Antibody design against RNA polymerase factor sigma-70

The target is RNA polymerase factor sigma-70 from Bacilli.

Target sequence: MKCNAKNFIRRLQNQKEDALEYVIEHYSGFVHAIAFKVLADISKDAVEDCVNDVFLAVWQNAQHFKGEPIDFKKWMGMLTKYKAIDVFRKLEKQQAREHNDKELAQKPDLGDVQEELVKKEQRNELLLAISHLESIDRDIFMMKYYLHLSTMEIAEALHLSKAAVENRLYRGKKKLAKTVQLKEALT

Starting antibody Fv, with heavy (HC) and light (LC) chains each numbered sequentially: VH: QVQLKESGPGLVAPSQSLSITCTVSGFSLSSHNVHWVRQPPGKGLEWLGIIQVFGFTTYDSALMSRLSISKDNSKSQVFLKMNSLQSTDTAMYYCASPDDSSEYSMHYWGQGTLVTVSA VL: DVLMTQTPLSLPVSLGDQASISCRSSQILSQRLLDLLFEWYLQKPGQSPKLLIYKLSDRASGVPDRFSGSGSGTDFTLKISGVEAEDLGVYYCFQLIKKPATFGGGTQLEIK

Folding the sequences together gives this model.
Amino acid sequence: MKCNAKNFIRRLQNQKEDALEYVIEHYSGFVHAIAFKVLADISKDAVEDCVNDVFLAVWQNAQHFKGEPIDFKKWMGMLTKYKAIDVFRKLEKQQAREHNDKELAQKPDLGDVQEELVKKEQRNELLLAISHLESIDRDIFMMKYYLHLSTMEIAEALHLSKAAVENRLYRGKKKLAKTVQLKEALT
Amino acid sequence: QVQLKESGPGLVAPSQSLSITCTVSGFSLSSHNVHWVRQPPGKGLEWLGIIQVFGFTTYDSALMSRLSISKDNSKSQVFLKMNSLQSTDTAMYYCASPDDSSEYSMHYWGQGTLVTVSA
Amino acid sequence: DVLMTQTPLSLPVSLGDQASISCRSSQILSQRLLDLLFEWYLQKPGQSPKLLIYKLSDRASGVPDRFSGSGSGTDFTLKISGVEAEDLGVYYCFQLIKKPATFGGGTQLEIK
């Protein structure tokens, strides 16, 4: 009946439309801010599409969420990052084709522009490094830390042993931890 | 170029189990969801279920007690298993997936595999 | 479960006519972002289905602009302006708004 801060997750899990409306009203700013941070430099138009996709994913997957309302915000943040990174990969691939096709002959001598481009490239390299994890490792990492699946559930879904999942999580964490600058960009 | 191909047993006896494999190429199961759909001869399309990128599944309500969908991303394979087959399970079975424009649409379809449940 | 009722079951047309196919849901399907999970499919004889319309009104790649989708609440419509021979087959509406996802029963488009 009435959707509020205490019942919206349960109502969402029961497919009540007012719960999705509640989520959109109370989390749009949060979701938009994350999507904007990832995508605005590449395509501002893609930000709104990504935000919509996040709420659709919340609607489709709410019954799998387990936790308290504070955990729900974390879950939405991780969904938003995942979808934004996916969109970023697609757009980066498209822009790489277009850049090769339309190379400009003139280039300005801009020292400060070069430093801004290097900083933007370092953030892009972080996003690319995450997106370039081997597909199985990316799946495992997102399932464990983004969707809160147990290692047993991940193992069943991917047809792997529990030990294999744990080993890949361990190695993946070590790979990401070696990059201090990339790690800080994720926070 | 995206392709999906279903491989199944063809003929199965009643009360037995069905296993169908969908082999995909041209996209990664780590980035695209996969649906299963069937079509009994001369009848309409019936959605069976979906397996999402992260392994979450949702099934048709009437079939969920005997239906299981799983995948192996490293082999690019999605598996459909159905227990306690009946003659009404005779159908063409398809797997389908989205392109990059949507998360949940069925842009690409396999050619289908016919499964006949007959004594 | 959401029952999707298509009318008519069979739609004979002359080439060049406008065709209109209705899909009615047994439950209200929301207008918000959720109508982005409403779609139309075409299955030509002897072929696998193919996506025509997704996100309520967006045409899939390669689908000509004579196809248009619309609707809200419980009433959804696919229109074909100027039917061509390649449009013949069975049309299905599809929703993934309320679980489980469901197809409509189909509408066969055929030449008089």

All structures and outcomes here come from computer prediction, and none has been confirmed by experiment.

1. The first mutant carries LC I97M, in CDR-L3, and the modelled interface improves. Both residues hydrogen-bond to target Trp59 through the backbone, so that bond does not explain the gain. LC Gln31 now packs on target Leu20, perhaps because the flexible methionine lets nearby loops settle differently. This mutant becomes the current lead.

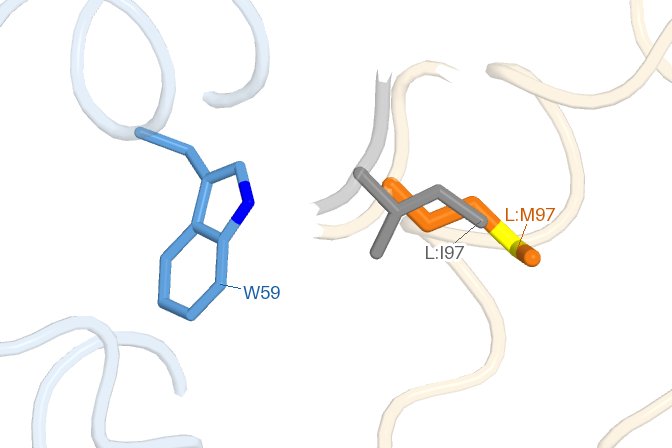
LC I97M beside target Trp59, with the old side chain gray, the new one orange and target residues blue. Here and below, any dashes link polar atoms that lie close in one sampled model; a bond that most other predictions lack is treated as absent in the text.

2. HC F54L in CDR-H2 and HC D100S in CDR-H3 are together predicted to be harmful. HC Phe54 packs on target Tyr82, whereas the leucine lies against target Asp139, Met142, Met143 and Leu147. The short serine hardly reaches target Lys90, which the aspartate rests on, and LC Gln31 leaves target Leu20. Either change could be responsible, and neither is kept.

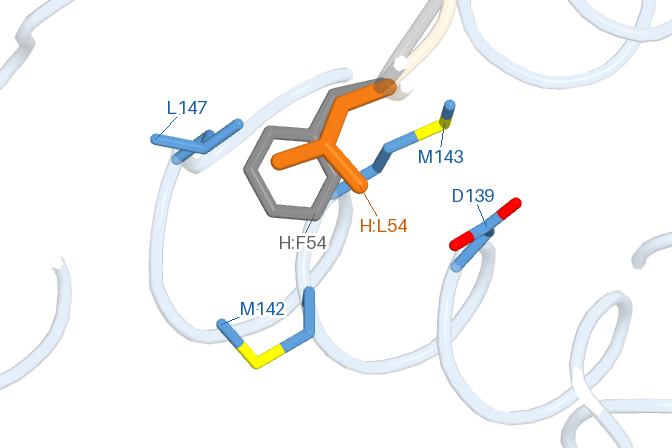
HC F54L with target Asp139, Met142, Met143 and Leu147, the old binder overlaid on the new pose.

3. With HC Q52N in CDR-H2 and LC K99I in CDR-L3, the antibody is less likely to bind, by the model. The shorter amide still hydrogen-bonds to target Asn61. Isoleucine keeps the backbone bond to target Gln15 but cannot reproduce the lysine's hydrogen bonds to target Gln63 and the Gln60 backbone. That loss plausibly outweighs a salt bridge gained between LC Arg32 and target Glu21 as the pose shifts. The current lead stays.

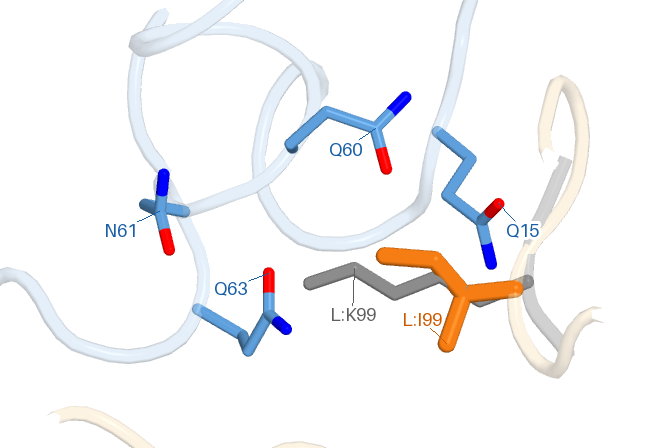
LC K99I with target Gln15, Gln60, Asn61 and Gln63.

4. HC Y104Q in CDR-H3 is paired with LC K99T, and the modelled interface deteriorates sharply. The glutamine packs on target Gln60, as the tyrosine does, and adds a hydrogen bond to it. Of the lysine's contacts, threonine retains only the backbone bond to target Gln15. The pose shifts, bringing HC Glu103 near the like-charged target Asp86. The pair is dropped; a long hydrogen-bond donor seems useful at LC 99, though neither mutant tests that alone.

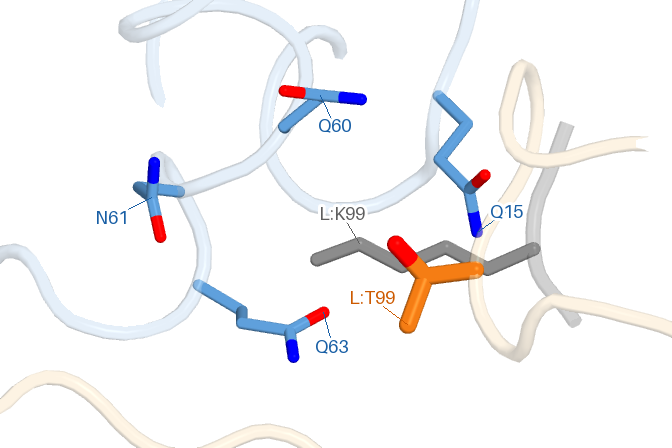
LC K99T with target Gln15, Gln60, Asn61 and Gln63.

5. The combination of HC F56W in CDR-H2 and LC L29F in CDR-L1 is computed to be favorable. The larger indole keeps the phenylalanine's packing on target Asn61 and His64 and extends to target Trp75 and Leu79. LC Phe29 only grazes target Glu17, on which the leucine packs. In the shifted pose, LC Arg32 engages target Glu21 and Ile24, while LC Gln31 and LC Leu34 leave target Leu20. Wider hydrophobic burial by the tryptophan is a likely explanation, and both changes enter the current lead.

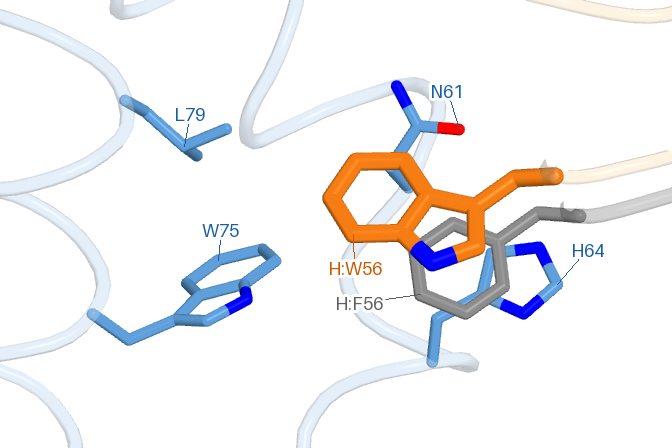
HC F56W with target Asn61, His64, Trp75 and Leu79.

6. HC Y104T, made alone, is predicted to be harmful. The tyrosine lies across Leu56 and Gln60, a helical turn apart on the target, while threonine makes no lasting contact. It is probably too short to cover this surface, and the tyrosine stays.

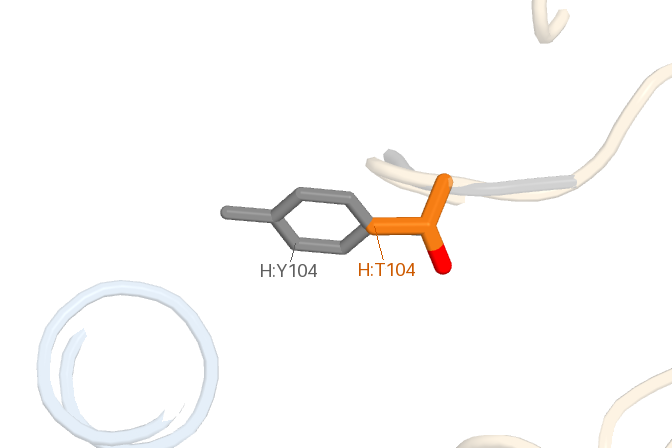
HC Y104T with no target residue near enough to draw, the old binder overlaid on the new pose.

7. The next mutant, HC Y104N, is computed to be unfavorable. Asparagine only brushes target Leu56 and Gln60. A small polar amide appears to be a poor substitute for a broad ring against a leucine, so the current lead is unchanged.

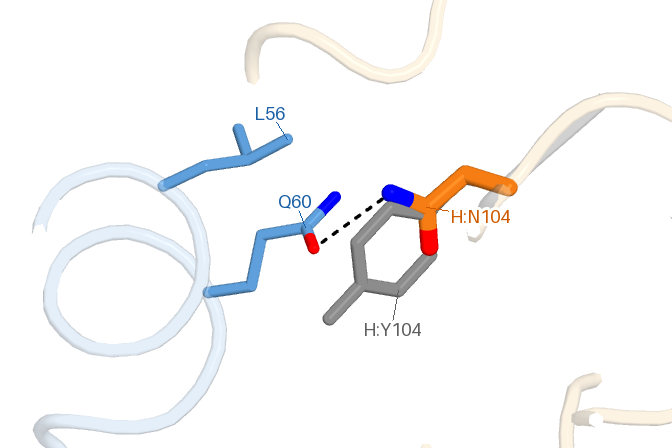
HC Y104N with target Leu56 and Gln60, the old binder overlaid on the new pose.

8. HC S31N in CDR-H1 and LC F29R together leave predicted binding about the same. The serine's hydrogen bonds to target Asp86 and Arg89 give way to one from asparagine to target Arg138. The arginine packs on target Glu17, and LC Gln31 regains target Glu17 and Leu20. However, HC Phe54 loses target Leu79 and HC Tyr104 loses target Leu56. Gains and losses may cancel, and the pair is not adopted.

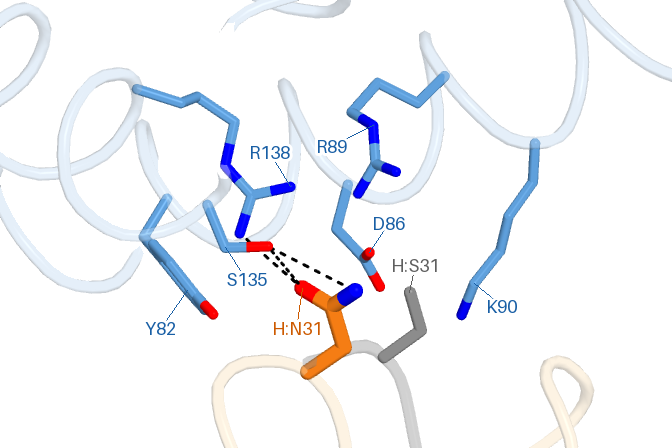
HC S31N with target residues including Asp86, Arg89 and Arg138.

9. When HC Y104I is combined with LC L37V in CDR-L1, the antibody is much less likely to bind, by the model. Both new side chains still touch target Leu56, but isoleucine lacks the tyrosine's contact with target Gln60. Shrinking both residues may leave this helix loosely covered, although their shares of the loss cannot be separated. Both changes are discarded.

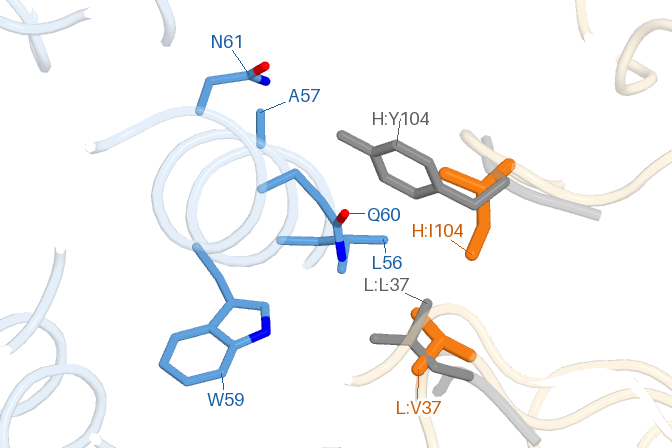
HC Y104I and LC L37V with target Leu56, Ala57, Trp59, Gln60 and Asn61.

10. On its own, HC D100S is predicted to be harmless, with no gain either. The aspartate's packing and salt bridge with target Lys90 disappear, and serine finds no stable partner. Exposed salt bridges often add little, because water competes for both charges. This points toward HC F54L as the problem in mutant 2, albeit in a different background. The current lead keeps its aspartate.

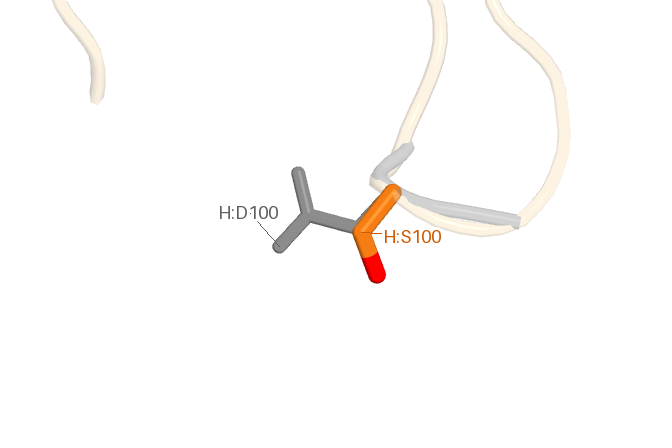
HC D100S with no target residue near enough to draw, the old binder overlaid on the new pose.

11. The modelled interface deteriorates with HC Q52E and the reversion HC W56F. Glutamate preserves the hydrogen bond to target Asn61, though it adds a charge. Phenylalanine packs only on target His64, giving up the tryptophan's reach to target Asn61, Trp75 and Leu79, and LC Lys99 stops packing on target Gln15. The smaller ring is a plausible cause, but the glutamate may contribute. Neither is carried forward.

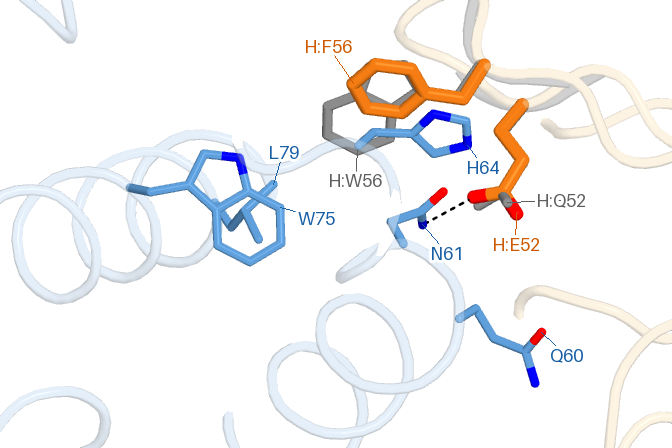
HC W56F and HC Q52E with target Gln60, Asn61, His64, Trp75 and Leu79.

12. HC F54Y and HC T58S, both in CDR-H2, are computed to be roughly neutral. Although the pose shifts, tyrosine packs on target Leu79 and Tyr82 as phenylalanine does, suggesting that the ring matters and the hydroxyl is tolerated. Serine loses only the threonine's marginal touch on target Gln63. The current lead stands.

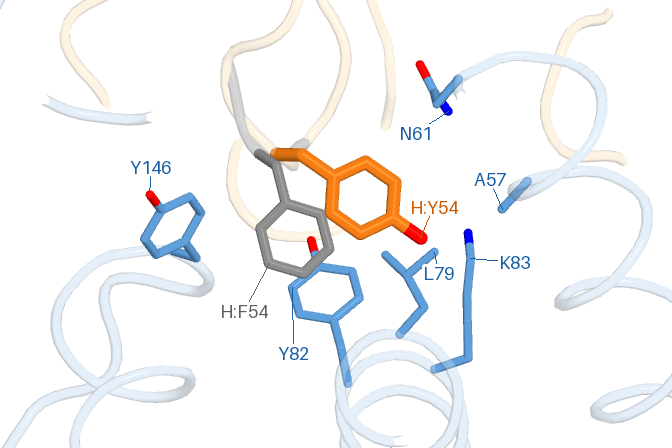
HC F54Y with target residues including Leu79 and Tyr82, the old binder overlaid on the new pose.

13. HC H32Y in CDR-H1 and HC E103D in CDR-H3 are together predicted to be helpful. Histidine scarcely meets target Lys90, whereas tyrosine packs on it, as aromatic rings often do along a lysine's hydrocarbon stem. Aspartate keeps the glutamate's salt bridge to target Lys83 and no longer presses on the like-charged target Asp53, though it remains close. Better packing or eased repulsion could explain the result, and both changes join the current lead.

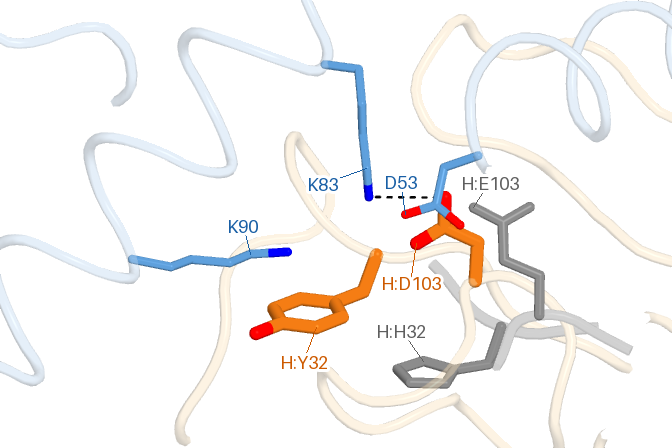
HC E103D and HC H32Y with target Asp53, Lys83 and Lys90.

14. The single change HC W56S is computed to be strongly unfavorable. Serine hydrogen-bonds to target Asn61 and touches target His64, but cannot reach target Trp75 or Leu79. HC Val53 also loses target Tyr82, HC Phe54 loses target Leu79, and LC Leu36 loses target Leu56. New contacts with target Asp139, Leu147 and Ala157 do not compensate. The tryptophan appears to anchor its neighbors, and it is retained.

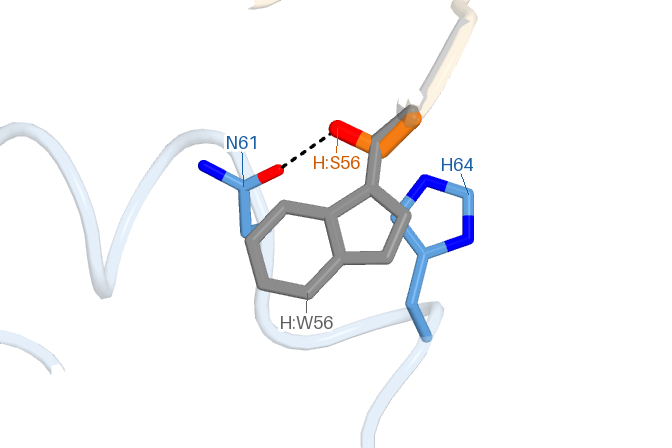
HC W56S with target Asn61 and His64, the old binder overlaid on the new pose.

15. HC S28G, in CDR-H1, makes no appreciable difference to the modelled interface. Neither residue is in steady contact with the target, so removing the side chain presumably costs little. The current lead keeps serine.

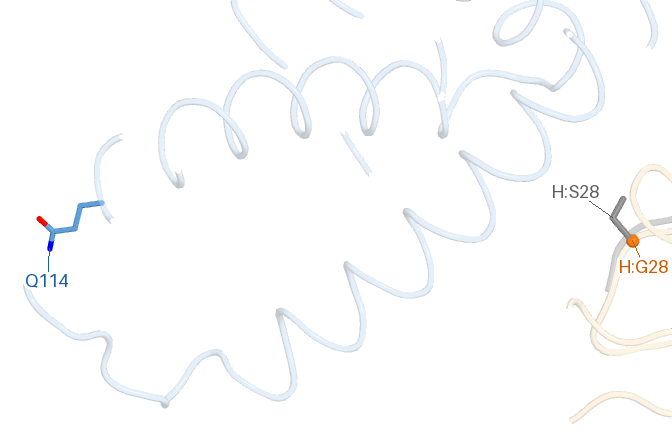
HC S28G with target Gln114.

16. A mutant with HC S31D and, in CDR-L3, LC K98Q is less likely to bind, by the model. The serine hydrogen-bonds to target Asp86; aspartate instead sets a negative charge beside it, while forming a salt bridge with target Arg89. The glutamine keeps the lysine's packing on target Gln15 and adds a hydrogen bond to that residue's backbone. Charge repulsion is the likelier cause, and the pair is rejected.

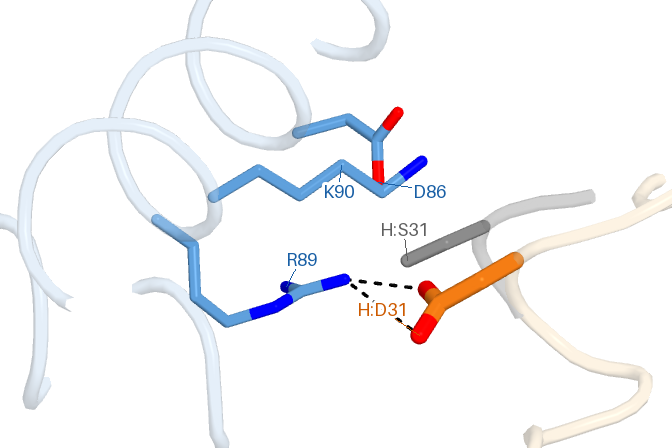
HC S31D with target Asp86, Arg89 and Lys90.

17. LC L36Q in CDR-L1, together with LC K98Q, is predicted to be neither helpful nor harmful. LC Gln36 packs on target Leu56 like the leucine and adds a hydrogen bond to target Asn52, while LC Gln98 again bonds to the target Gln15 backbone. Extra hydrogen bonds may merely replace those made with water. The result casts further suspicion on HC S31D in mutant 16, and the current lead is unchanged.

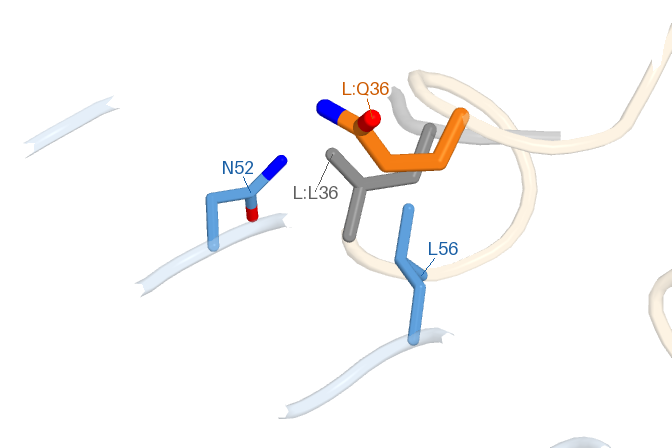
LC L36Q with target Asn52 and Leu56.

The best design overall is mutant 13, which carries HC H32Y, F56W and E103D with LC L29F and I97M. Its interface is confidently modelled, and it is predicted to be much more likely to bind than the starting antibody.

Final sequence: VH: QVQLKESGPGLVAPSQSLSITCTVSGFSLSSYNVHWVRQPPGKGLEWLGIIQVFGWTTYDSALMSRLSISKDNSKSQVFLKMNSLQSTDTAMYYCASPDDSSDYSMHYWGQGTLVTVSA VL: DVLMTQTPLSLPVSLGDQASISCRSSQIFSQRLLDLLFEWYLQKPGQSPKLLIYKLSDRASGVPDRFSGSGSGTDFTLKISGVEAEDLGVYYCFQLMKKPATFGGGTQLEIK

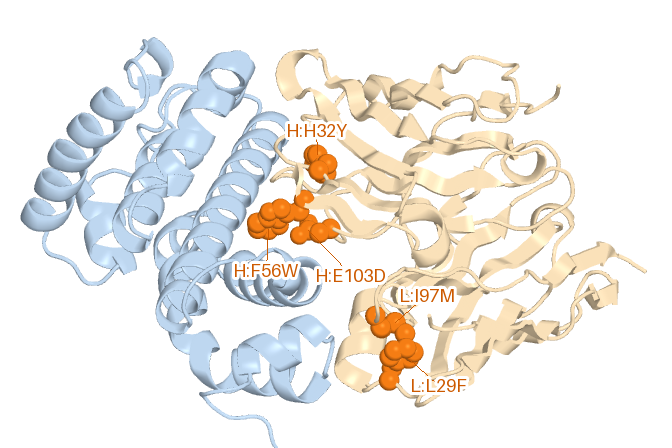
The final complex, with the target pale blue, the binder pale orange and side chains that differ from the start as orange spheres.

The predictions favor large aromatic side chains against this target's helices. The clearest cases are tryptophan at HC 56, spanning target Asn61, His64, Trp75 and Leu79, and tyrosine at HC 104, covering target Leu56 and Gln60. Phenylalanine or tyrosine suits HC 54, against target Leu79 and Tyr82. Methionine is preferred to isoleucine at LC 97, for reasons the contacts leave unclear.

Evidence from paired changes also favors lysine at LC 99, bonding to target Gln60 and Gln63, and a neutral residue at HC 31, beside target Asp86. Tyrosine at HC 32 and aspartate at HC 103 are favored together, facing target Lys90 and Lys83 respectively. HC 28 and HC 100 appear tolerant of smaller residues.

By the model, the things to avoid are shrinking HC 56 or HC 104 and, less certainly, shortening LC 99 or placing an acid next to target Asp86. An added hydrogen bond should not be expected to make up for lost aromatic packing.